# Side-chain chemistry at the surface of a HEAT repeat protein

A protein surface that mixes aromatic rings with acidic and basic groups poses a double problem: a binder must cover the rings while compensating any charges it removes from water. Such a site, on a HEAT repeat protein from the PVC group of bacteria, was the target of a 92-residue helical minibinder. All structures and binding effects described here were computed, and none was measured.

Target sequence (possibly a single domain): MAVTEQLKSLVEEMPDPNGAGMYTDNIDQEKIEKAVEVIAKGGRQNLLGLIEMLGEPGAQENAKPHYALHCVVNHTLITRDEPLRKEFCEAMASQLQNMNLHPYNRSYLCQELQWAGREESCSALGEVLLDPDISDDAATALAAIGGERAAAQIRDAVGQAEGKSRLNLIDALAALTEPASADTFQEALQDKDREVRIAASLGLASLGQPDSAEPLLKAADAAQGWERTQLTKSCLVLAEKLAAGGKPNDAKRVYEHLQKARLGDNEQHIRDAAERGLAAIG

Starting binder: SFEEFLEEYKEKIEEVKELIKILKEIIKELKKLLKELKESGASSELIAAVKDKLEEAESMKFKSERKLERMEKKYYFMKKSHGYEFDVELFR

Folding the sequences together gives this model.
């Protein structure tokens, strides 16, 4: 039983929201800080108790435990208490698959992990990347935590994800810019979904790797219509990254390819962009 | 202040809602135009150009709808979490 009478009493010291749903009126910060400190001293058990107290989203009785949970998590960041931060994040991570919690409360835990979580949270967030109720929240949290461990979790889920979830995972992976994701983006260039192919092309381009030029140019050359325009823009982004990354010869090859391959009357702006890119390299 | 940040964020939500409304109207008109061009025997080049614009508008609407869903959920949770001495930067 994680919910004690002492915890209930401390939670009752949290403010109520105002008529607009904001916690800004008549806030006694000293009272709140003292209660938060006592709750935090109870460690993992009090955090699990707060999560257990979360009821139906939007219900009035949910307001105080929801507020208290955020405050104790934020307390670990404000005080820079790394052991407690890790302890609380591990407790929240342990609850991501608790199906007795409303999906919105599980989503809320992902959001708390978004700013308080570090590498210890990546595995648990990864385990819910295929859960349609909270997948986007988990991917967003992983992208915010960052690093190769977070990216690896997203890569593992991409292969099994479909539809909107798969696109959201590719977008999150692109935001991370981890070099090891290049193969995942290259595979996604062949996806059945046009939007996934476009998102993958930009993710690949953003990594700025010379070996990505050939597959990206091939995909862009084979595409038609609006997709061709978007994939060609990704090729230009890749060239810019290569030049900025000290690889001007690789950038020149991309620009020169586009000048030769984009001969349509409606593609003059691409030839012009390649010309400007070549001039900038000198 | 946090209250000003939330108000600006809500205003951006309304801007995205308005963009989606405009894109729905554009898509409707492009579908109508495409049908008229096919029935009148317009060139394959003109039909393809209108179809490309339709695909672009549909993609933009889809992306905006995804963005709106994320923004509304984030606004709900930021609104519920204010009040303990924390920096707005912690919300990202």
């Amino acid at each position: 039983m994680a919910v004690t009478e002492q915890l209930k009493s401390l939670v009752e010291e949290m403010p109520d929201p105002n008529g607009a749903g904001m916690y800004t009126d008549n806030i006694d910060q000293e009272k709140i800080e003292k209660a938060v400190e006592v709750i935090a001293k109870g460690g993992r058990q009090n955090l699990l108790g707060l999560i257990e107290m979360l009821g139906e989203p939007g219900a009035q009785e949910n307001a105080k435990p929801h507020y208290a949970l955020h405050c104790v998590v934020n307390h670990t960041l404000i005080t820079r208490d790394e052991p407690l931060r890790k302890e609380f994040c591990e407790a929240m991570a342990s609850q991501l698959q608790n199906m007795n919690l409303h999906p919105y409360n599980r989503s809320y835990l992902c959001q708390e992990l978004q700013w308080a979580g570090r590498e210890e949270s990546c595995s648990a967030l990864g385990e819910v990347l295929l859960d349609p109720d909270i997948s986007d929240d988990a991917a967003t949290a992983l992208a915010a935590i960052g690093g190769e461990r977070a990216a690896a979790q997203i890569r593992d889920a991409v292969g099994q994800a479909e539809g909107k979830s798969r696109l959201n995972l590719i977008d999150a992976l692109a935001a991370l810019t981890e070099p090891a994701s290049a193969d995942t983006f290259q595979e996604a260039l062949q996806d059945k979904d046009r939007e996934v192919r476009i998102a993958a092309s930009l993710g690949l381009a953003s990594l700025g790797q010379p070996d990505s030029a050939e597959p990206l140019l091939k995909a862009a050359d084979a595409a038609q219509g609006w997709e061709r325009t978007q994939l060609t823009k990704s090729c230009l982004v890749l060239a810019e990254k290569l030049a900025a990354g000290g690889k001007p010869n690789d950038a020149k090859r991309v620009y020169e390819h586009l000048q030769k391959a984009r001969l349509g009357d409606n593609e003059q702006h691409i030839r012009d962009a390649a010309e400007r890119g070549l001039a900038a390299i000198g | 202040s946090f209250e000003e940040f939330l108000e600006e964020y809500k205003e951006k939500i309304e801007e995205v809602k308005e963009l989606i409304k405009i894109l729905k109207e554009i898509i409707k008109e492009l579908k109508k135009l495409l049908k008229e061009l096919k029935e009148s025997g317009a060139s394959s080049e003109l039909i393809a150009a209108v179809k490309d614009k339709l695909e672009e508008a549909e993609s933009m609407k889809f992306k905006s709808e995804r963005k709106l869903e994320r923004m509304e959920k984030k606004y709900y949770f930021m609104k519920k979490s204010h009040g303990y001495e924390f920096d707005v930067e912690l919300f990202r």

In each trial, a script mutated the current lead, meaning the best design up to that point.

## Trial 1: R70G/S81K

R70G/S81K loosened the binder's predicted hold relative to the starting design, which remained the lead. In the binder's second helix, Arg70 had formed a salt bridge with target Asp136 and a hydrogen bond with Asn168, while Ser81 rested against target His70. The variant could not be placed reliably. Glycine removes the charge and tends to destabilize helices, but the lysine may also have contributed.

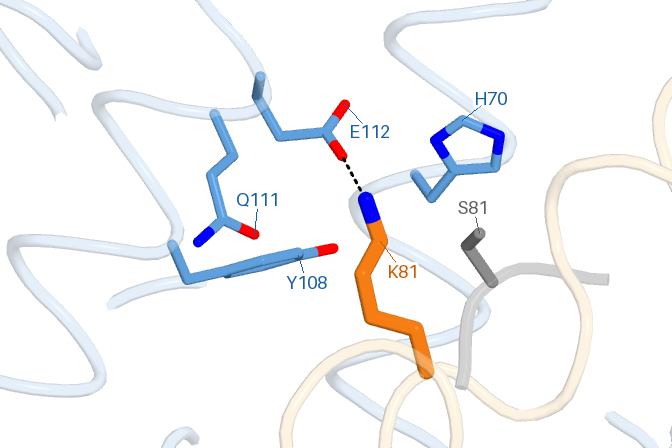
S81K near target His70, Tyr108, Gln111 and Glu112, with the old side chain gray, the new one orange and target residues blue. Here and below, any dashes link polar atoms that lie close in one sampled model; the text counts only contacts that most of the models share.

## Trial 2: D52T

Predicted binding rose with D52T, which was carried forward. Early in the second helix, Asp52 had touched target Gly225; threonine kept that contact and added Trp226. A small, neutral side chain bearing a methyl group probably suited the indole ring better than a carboxylate did.

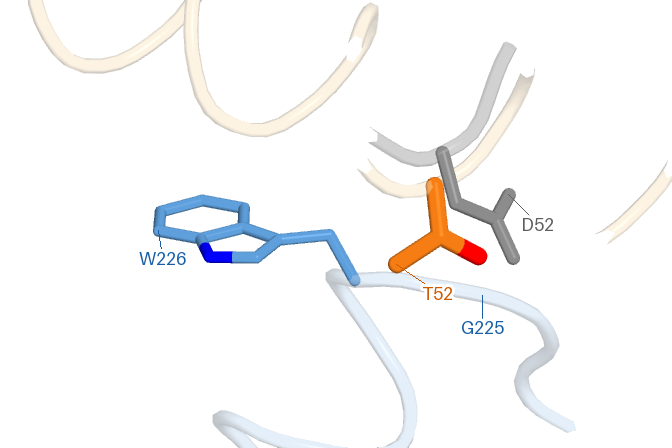
D52T beside target Gly225 and Trp226.

## Trial 3: K80L

Under K80L, the modelled interface became stronger, and the mutation was retained. Lys80, near the end of the second helix, had no persistent partner in the current lead, whereas leucine settled against target His66. The gain plausibly came from covering that ring without having to bury a charge.

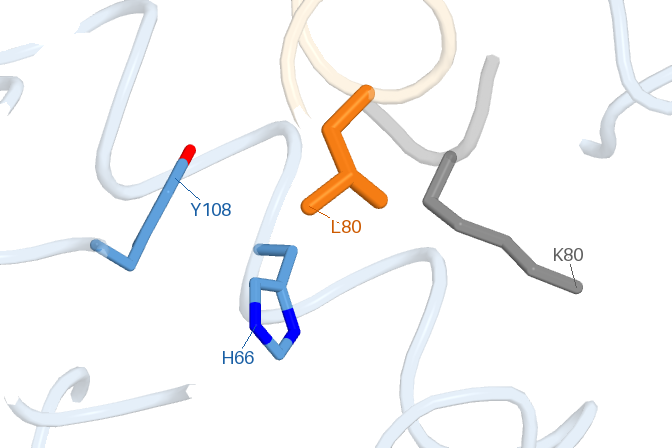
K80L near target His66 and Tyr108, with the old binder superimposed on the new pose.

## Trial 4: K73I

With K73I, predicted binding got much worse, and the current lead stood. From the second helix, Lys73 had lain against target Tyr104, hydrogen-bonded to Ser107 and the Asp133 backbone, and paired with Asp137. The variant had no dependable pose. Isoleucine offers hydrocarbon but no ammonium group, so these polar partners presumably went unsatisfied.

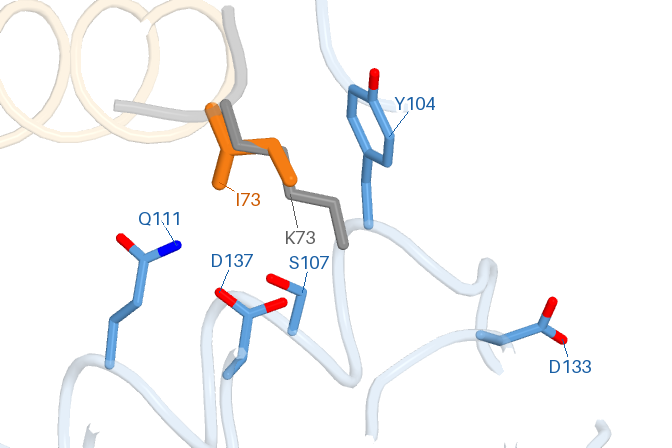
K73I among target Tyr104, Ser107, Gln111, Asp133 and Asp137.

## Trial 5: S59K/F62D

In the S59K/F62D variant, predicted recognition was far poorer, and both mutations were discarded. Midway along the second helix, Ser59 had hydrogen-bonded to target Glu195, and Phe62 had covered Lys164, Leu167 and Glu195. No convincing complex emerged. Lysine may have crowded the serine's site, or aspartate may have been repelled by Glu195; the trial could not separate these possibilities.

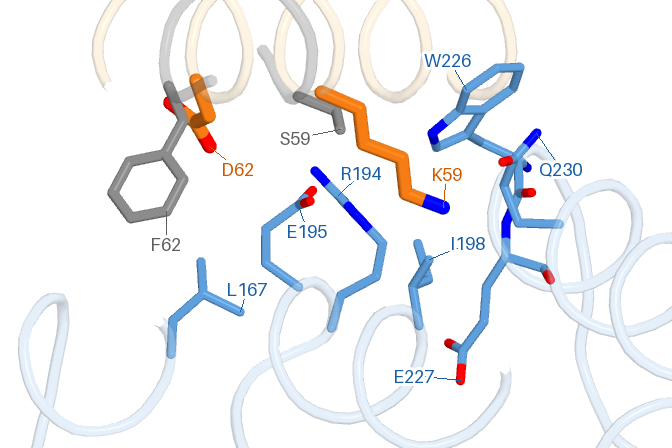
S59K/F62D near target Leu167, Arg194, Glu195 and Trp226, with the variant overlaid on the earlier design's pose.

## Trial 6: E55N/F91N

E55N/F91N was a predicted regression from the current lead and was dropped. Glu55, in the second helix, had contacted target Arg194 and hydrogen-bonded to the Trp226 backbone; asparagine bonded to Arg194 instead. In the third helix, Phe91 had rested on target Leu77 and Trp115, but its replacement found no stable partner. Binder Glu89 gained contact with Trp115, apparently too little to offset one or both losses.

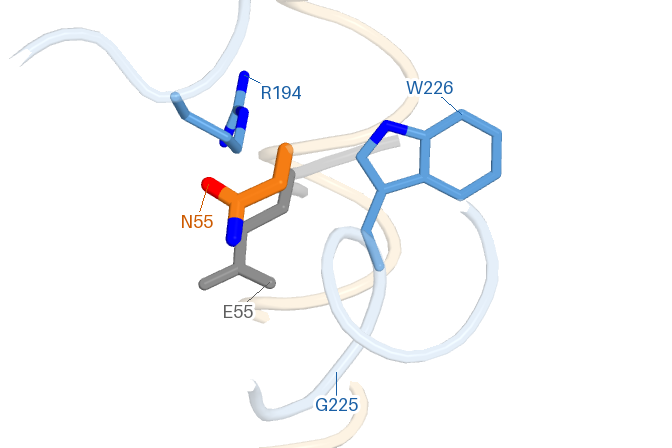
E55N beside target Arg194, Gly225 and Trp226.

## Trial 7: Y84V

Y84V tightened the predicted hold and entered the lead. At the start of the third helix, Tyr84 had spread across target Tyr67, Cys71, Asn74 and Ile78. Valine kept Tyr67 and Cys71 and met His70 in place of the others. A compact nonpolar group may have seated more closely against this helix, although the contacts alone did not explain the gain.

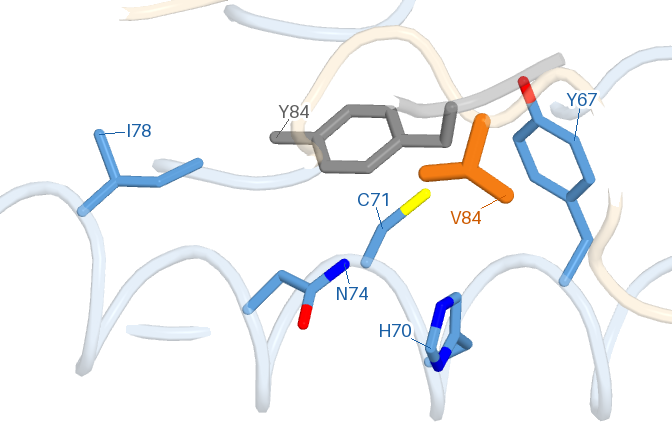
Y84V against target Tyr67, His70, Cys71, Asn74 and Ile78.

## Trial 8: K73S

Predicted binding dropped steeply with K73S, so lysine was kept. Serine hydrogen-bonded to target Gln111 but gave up the lysine's contacts with Tyr104, Ser107 and Asp137. Binder Phe77 left target Tyr104 and picked up His70, Glu112 and Trp115, while binder Glu3 and Tyr76 lost contact with target Met22 and Gly58, respectively. A short, neutral donor seemed unable to hold this region in register.

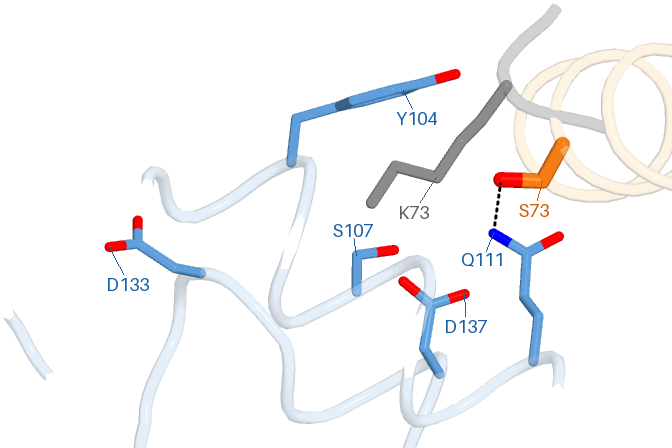
K73S among target Tyr104, Ser107, Gln111, Asp133 and Asp137.

## Trial 9: K73D

Under K73D, the modelled interface became far weaker, and the mutation was rejected. Aspartate put a negative charge where lysine had paired with target Asp137, and the binder's position became uncertain. Repulsion was plausible, but the neutral replacements had also fared very badly, pointing to the loss of lysine's reach and positive charge as the common cause.

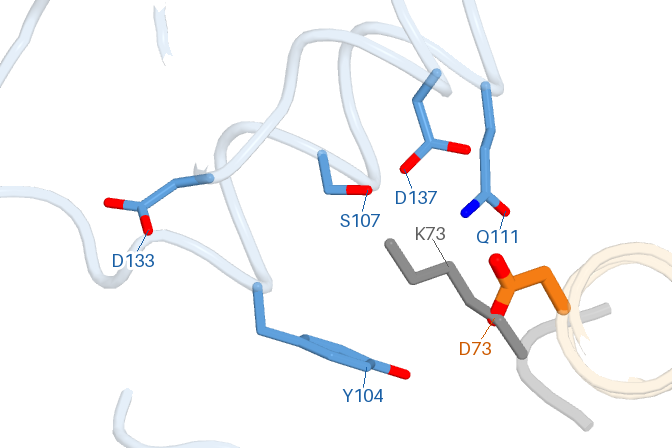
K73D among target Tyr104, Ser107, Gln111, Asp133 and Asp137.

## Trial 10: E55T

As for E55T, predicted binding got worse, leaving the lead unchanged. Threonine preserved the glutamate's packing against target Arg194 and Trp226 but lost the hydrogen bond to the Trp226 backbone. Asparagine had lost the same bond, suggesting that glutamate's length, and perhaps its charge beside the arginine, mattered here.

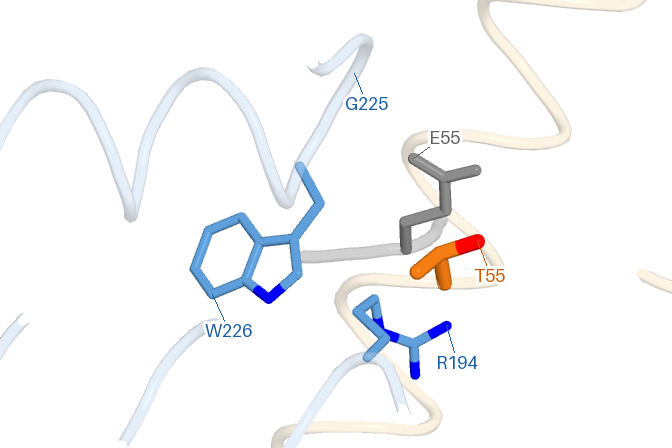
E55T beside target Arg194, Gly225 and Trp226.

## Trial 11: E69I

In the E69I variant, computed recognition was much poorer, and glutamate stayed. Glu69, in the second helix, had formed a salt bridge with target Lys164, whereas isoleucine made no lasting contact. One turn away, binder Lys73 also lost Tyr104 and Ser107, so the salt bridge may have helped to position its neighbour.

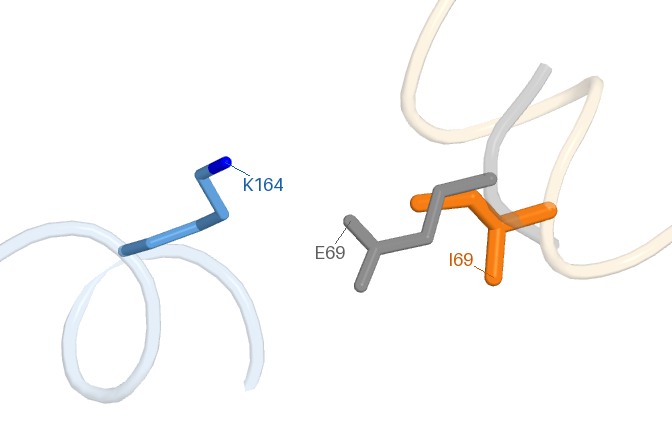
E69I opposite target Lys164.

## Trial 12: T52I

T52I marked a predicted step back from the current lead, which kept threonine. Isoleucine still touched target Gly225 but, like the original aspartate, missed Trp226. The benefit of threonine therefore seemed to depend on its particular fit, since a more hydrophobic side chain did not reproduce it.

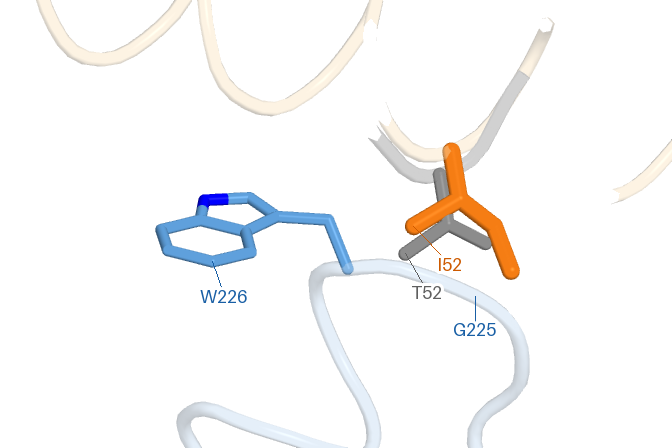
T52I beside target Gly225 and Trp226.

## Trial 13: F77N

F77N left the predicted hold looser and was not adopted. Late in the second helix, Phe77 had lain across target Tyr104, Ser107, Tyr108 and Gln111. Asparagine retained only Gln111, adding a hydrogen bond to it, and binder Lys73 lost Tyr104 and Ser107. The small amide was probably a poor substitute for a broad ring among tyrosines.

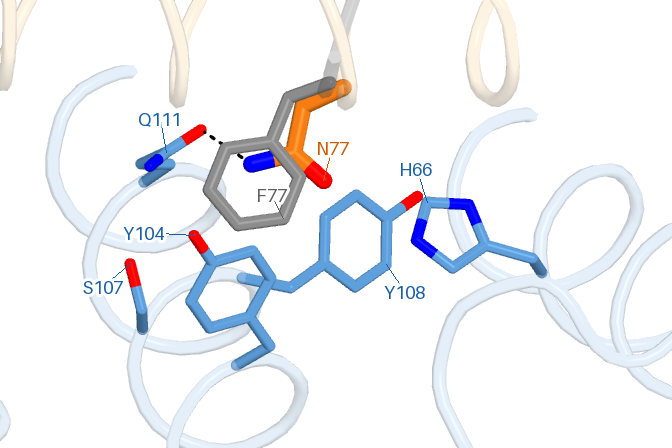
F77N near target His66, Tyr104, Ser107, Tyr108 and Gln111.

## Trial 14: S81Q

Predicted binding rose with S81Q, and this variant became the lead. Binder Ser81 had merely rested on target His70. Glutamine hydrogen-bonded to His70, Gln111 and Glu112 and also packed against Tyr108. Its longer side chain, ending in an amide that both donates and accepts hydrogen bonds, appeared to reach partners that serine could not.

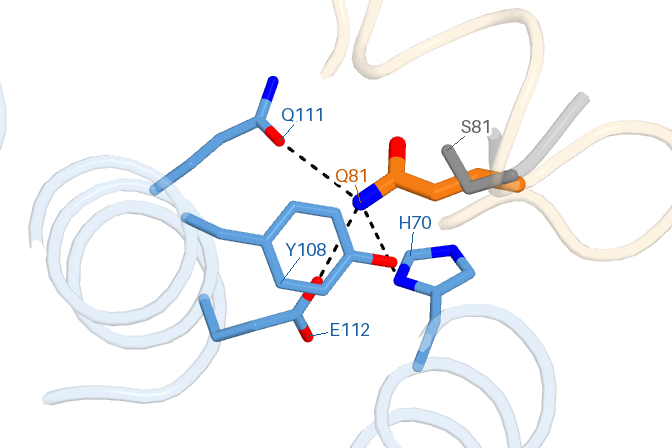
S81Q among target His70, Tyr108, Gln111 and Glu112.

## Trial 15: F77N

Under F77N, now applied to the lead containing Gln81, the modelled interface became much weaker, and phenylalanine was again kept. Asparagine once more held only target Gln111, and binder Lys73 lost Tyr104 and Ser107. This time the binder also shifted, and its Glu55 lost packing against target Trp226, suggesting that the ring helped to set the pose of the whole helix.

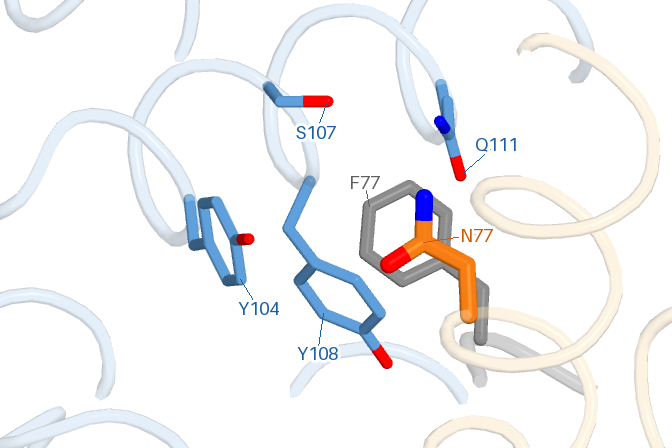
F77N near target Tyr104, Ser107, Tyr108 and Gln111.

## Trial 16: F62I/H82G

With F62I/H82G, predicted binding got better, and both mutations were kept. Binder Ile62 retained the phenylalanine's contact with target Glu195 but lost Leu167. In the loop after the second helix, His82 had covered target Met22, Tyr23 and Thr24 and bonded to the Tyr23 backbone; glycine only grazed Tyr23, Thr24 and Tyr67.

Elsewhere, binder Phe2 gained target Thr24 and binder Lys79 gained Met22, while binder Glu3 left Met22 and approached the like-charged Asp25. Glycine may have let the loop resettle, but the contacts gave no clear explanation, and neither mutation could be credited alone.

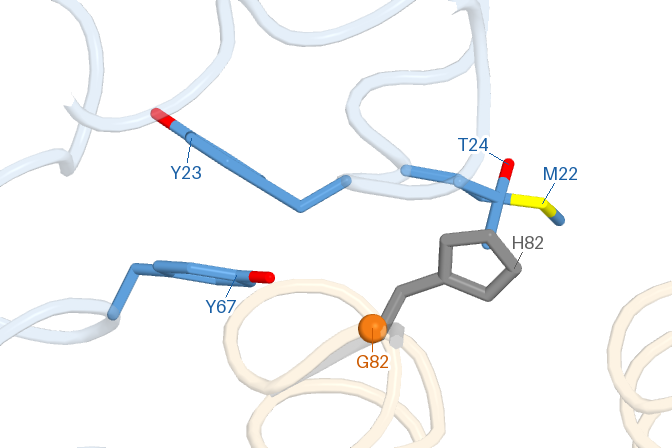
H82G near target Met22, Tyr23, Thr24 and Tyr67.

## The final design and the preferences of the site

The best design carried D52T/F62I/K80L/S81Q/H82G/Y84V. Its predicted binding was far better than that of the starting design, and its interface was modelled with confidence.

Final binder: SFEEFLEEYKEKIEEVKELIKILKEIIKELKKLLKELKESGASSELIAAVKTKLEEAESMKIKSERKLERMEKKYYFMKLQGGVEFDVELFR

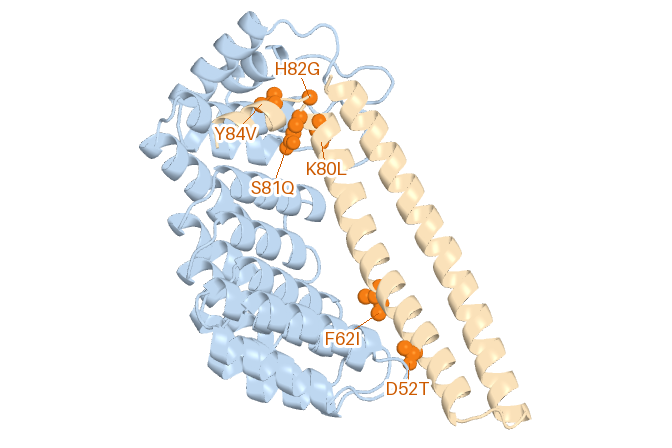
The final complex, with the target pale blue, the binder pale orange and side chains that differ from the start shown as orange spheres.

The predictions favored an interface carried mainly by the binder's second helix. At its centre, they called for a long cation, Lys73, facing target Asp137; an acid, Glu69, facing Lys164; and an aromatic ring, Phe77, against Tyr104 and Tyr108. Binder Arg66 and Arg70 also paired with target Asp171 and Asp136, and Ser59 bonded to Glu195, although none was tested alone.

Toward the ends of this helix, the predictions favored closely fitted side chains: small Thr52 and long, acidic Glu55 by target Trp226, nonpolar Leu80 on His66, and the amide of Gln81 between His70 and Glu112. Just beyond, compact Val84 suited target Tyr67 and Cys71. Binder Ile62 and Gly82 were supported only as a pair.

The changes to avoid, on these predictions, were removing the charges at binder positions 69 and 73, shortening Glu55, enlarging Thr52 to isoleucine and replacing the ring at 77 with a small polar group. Added hydrophobicity was favored where it covered a target ring, and disfavored where it displaced a salt bridge.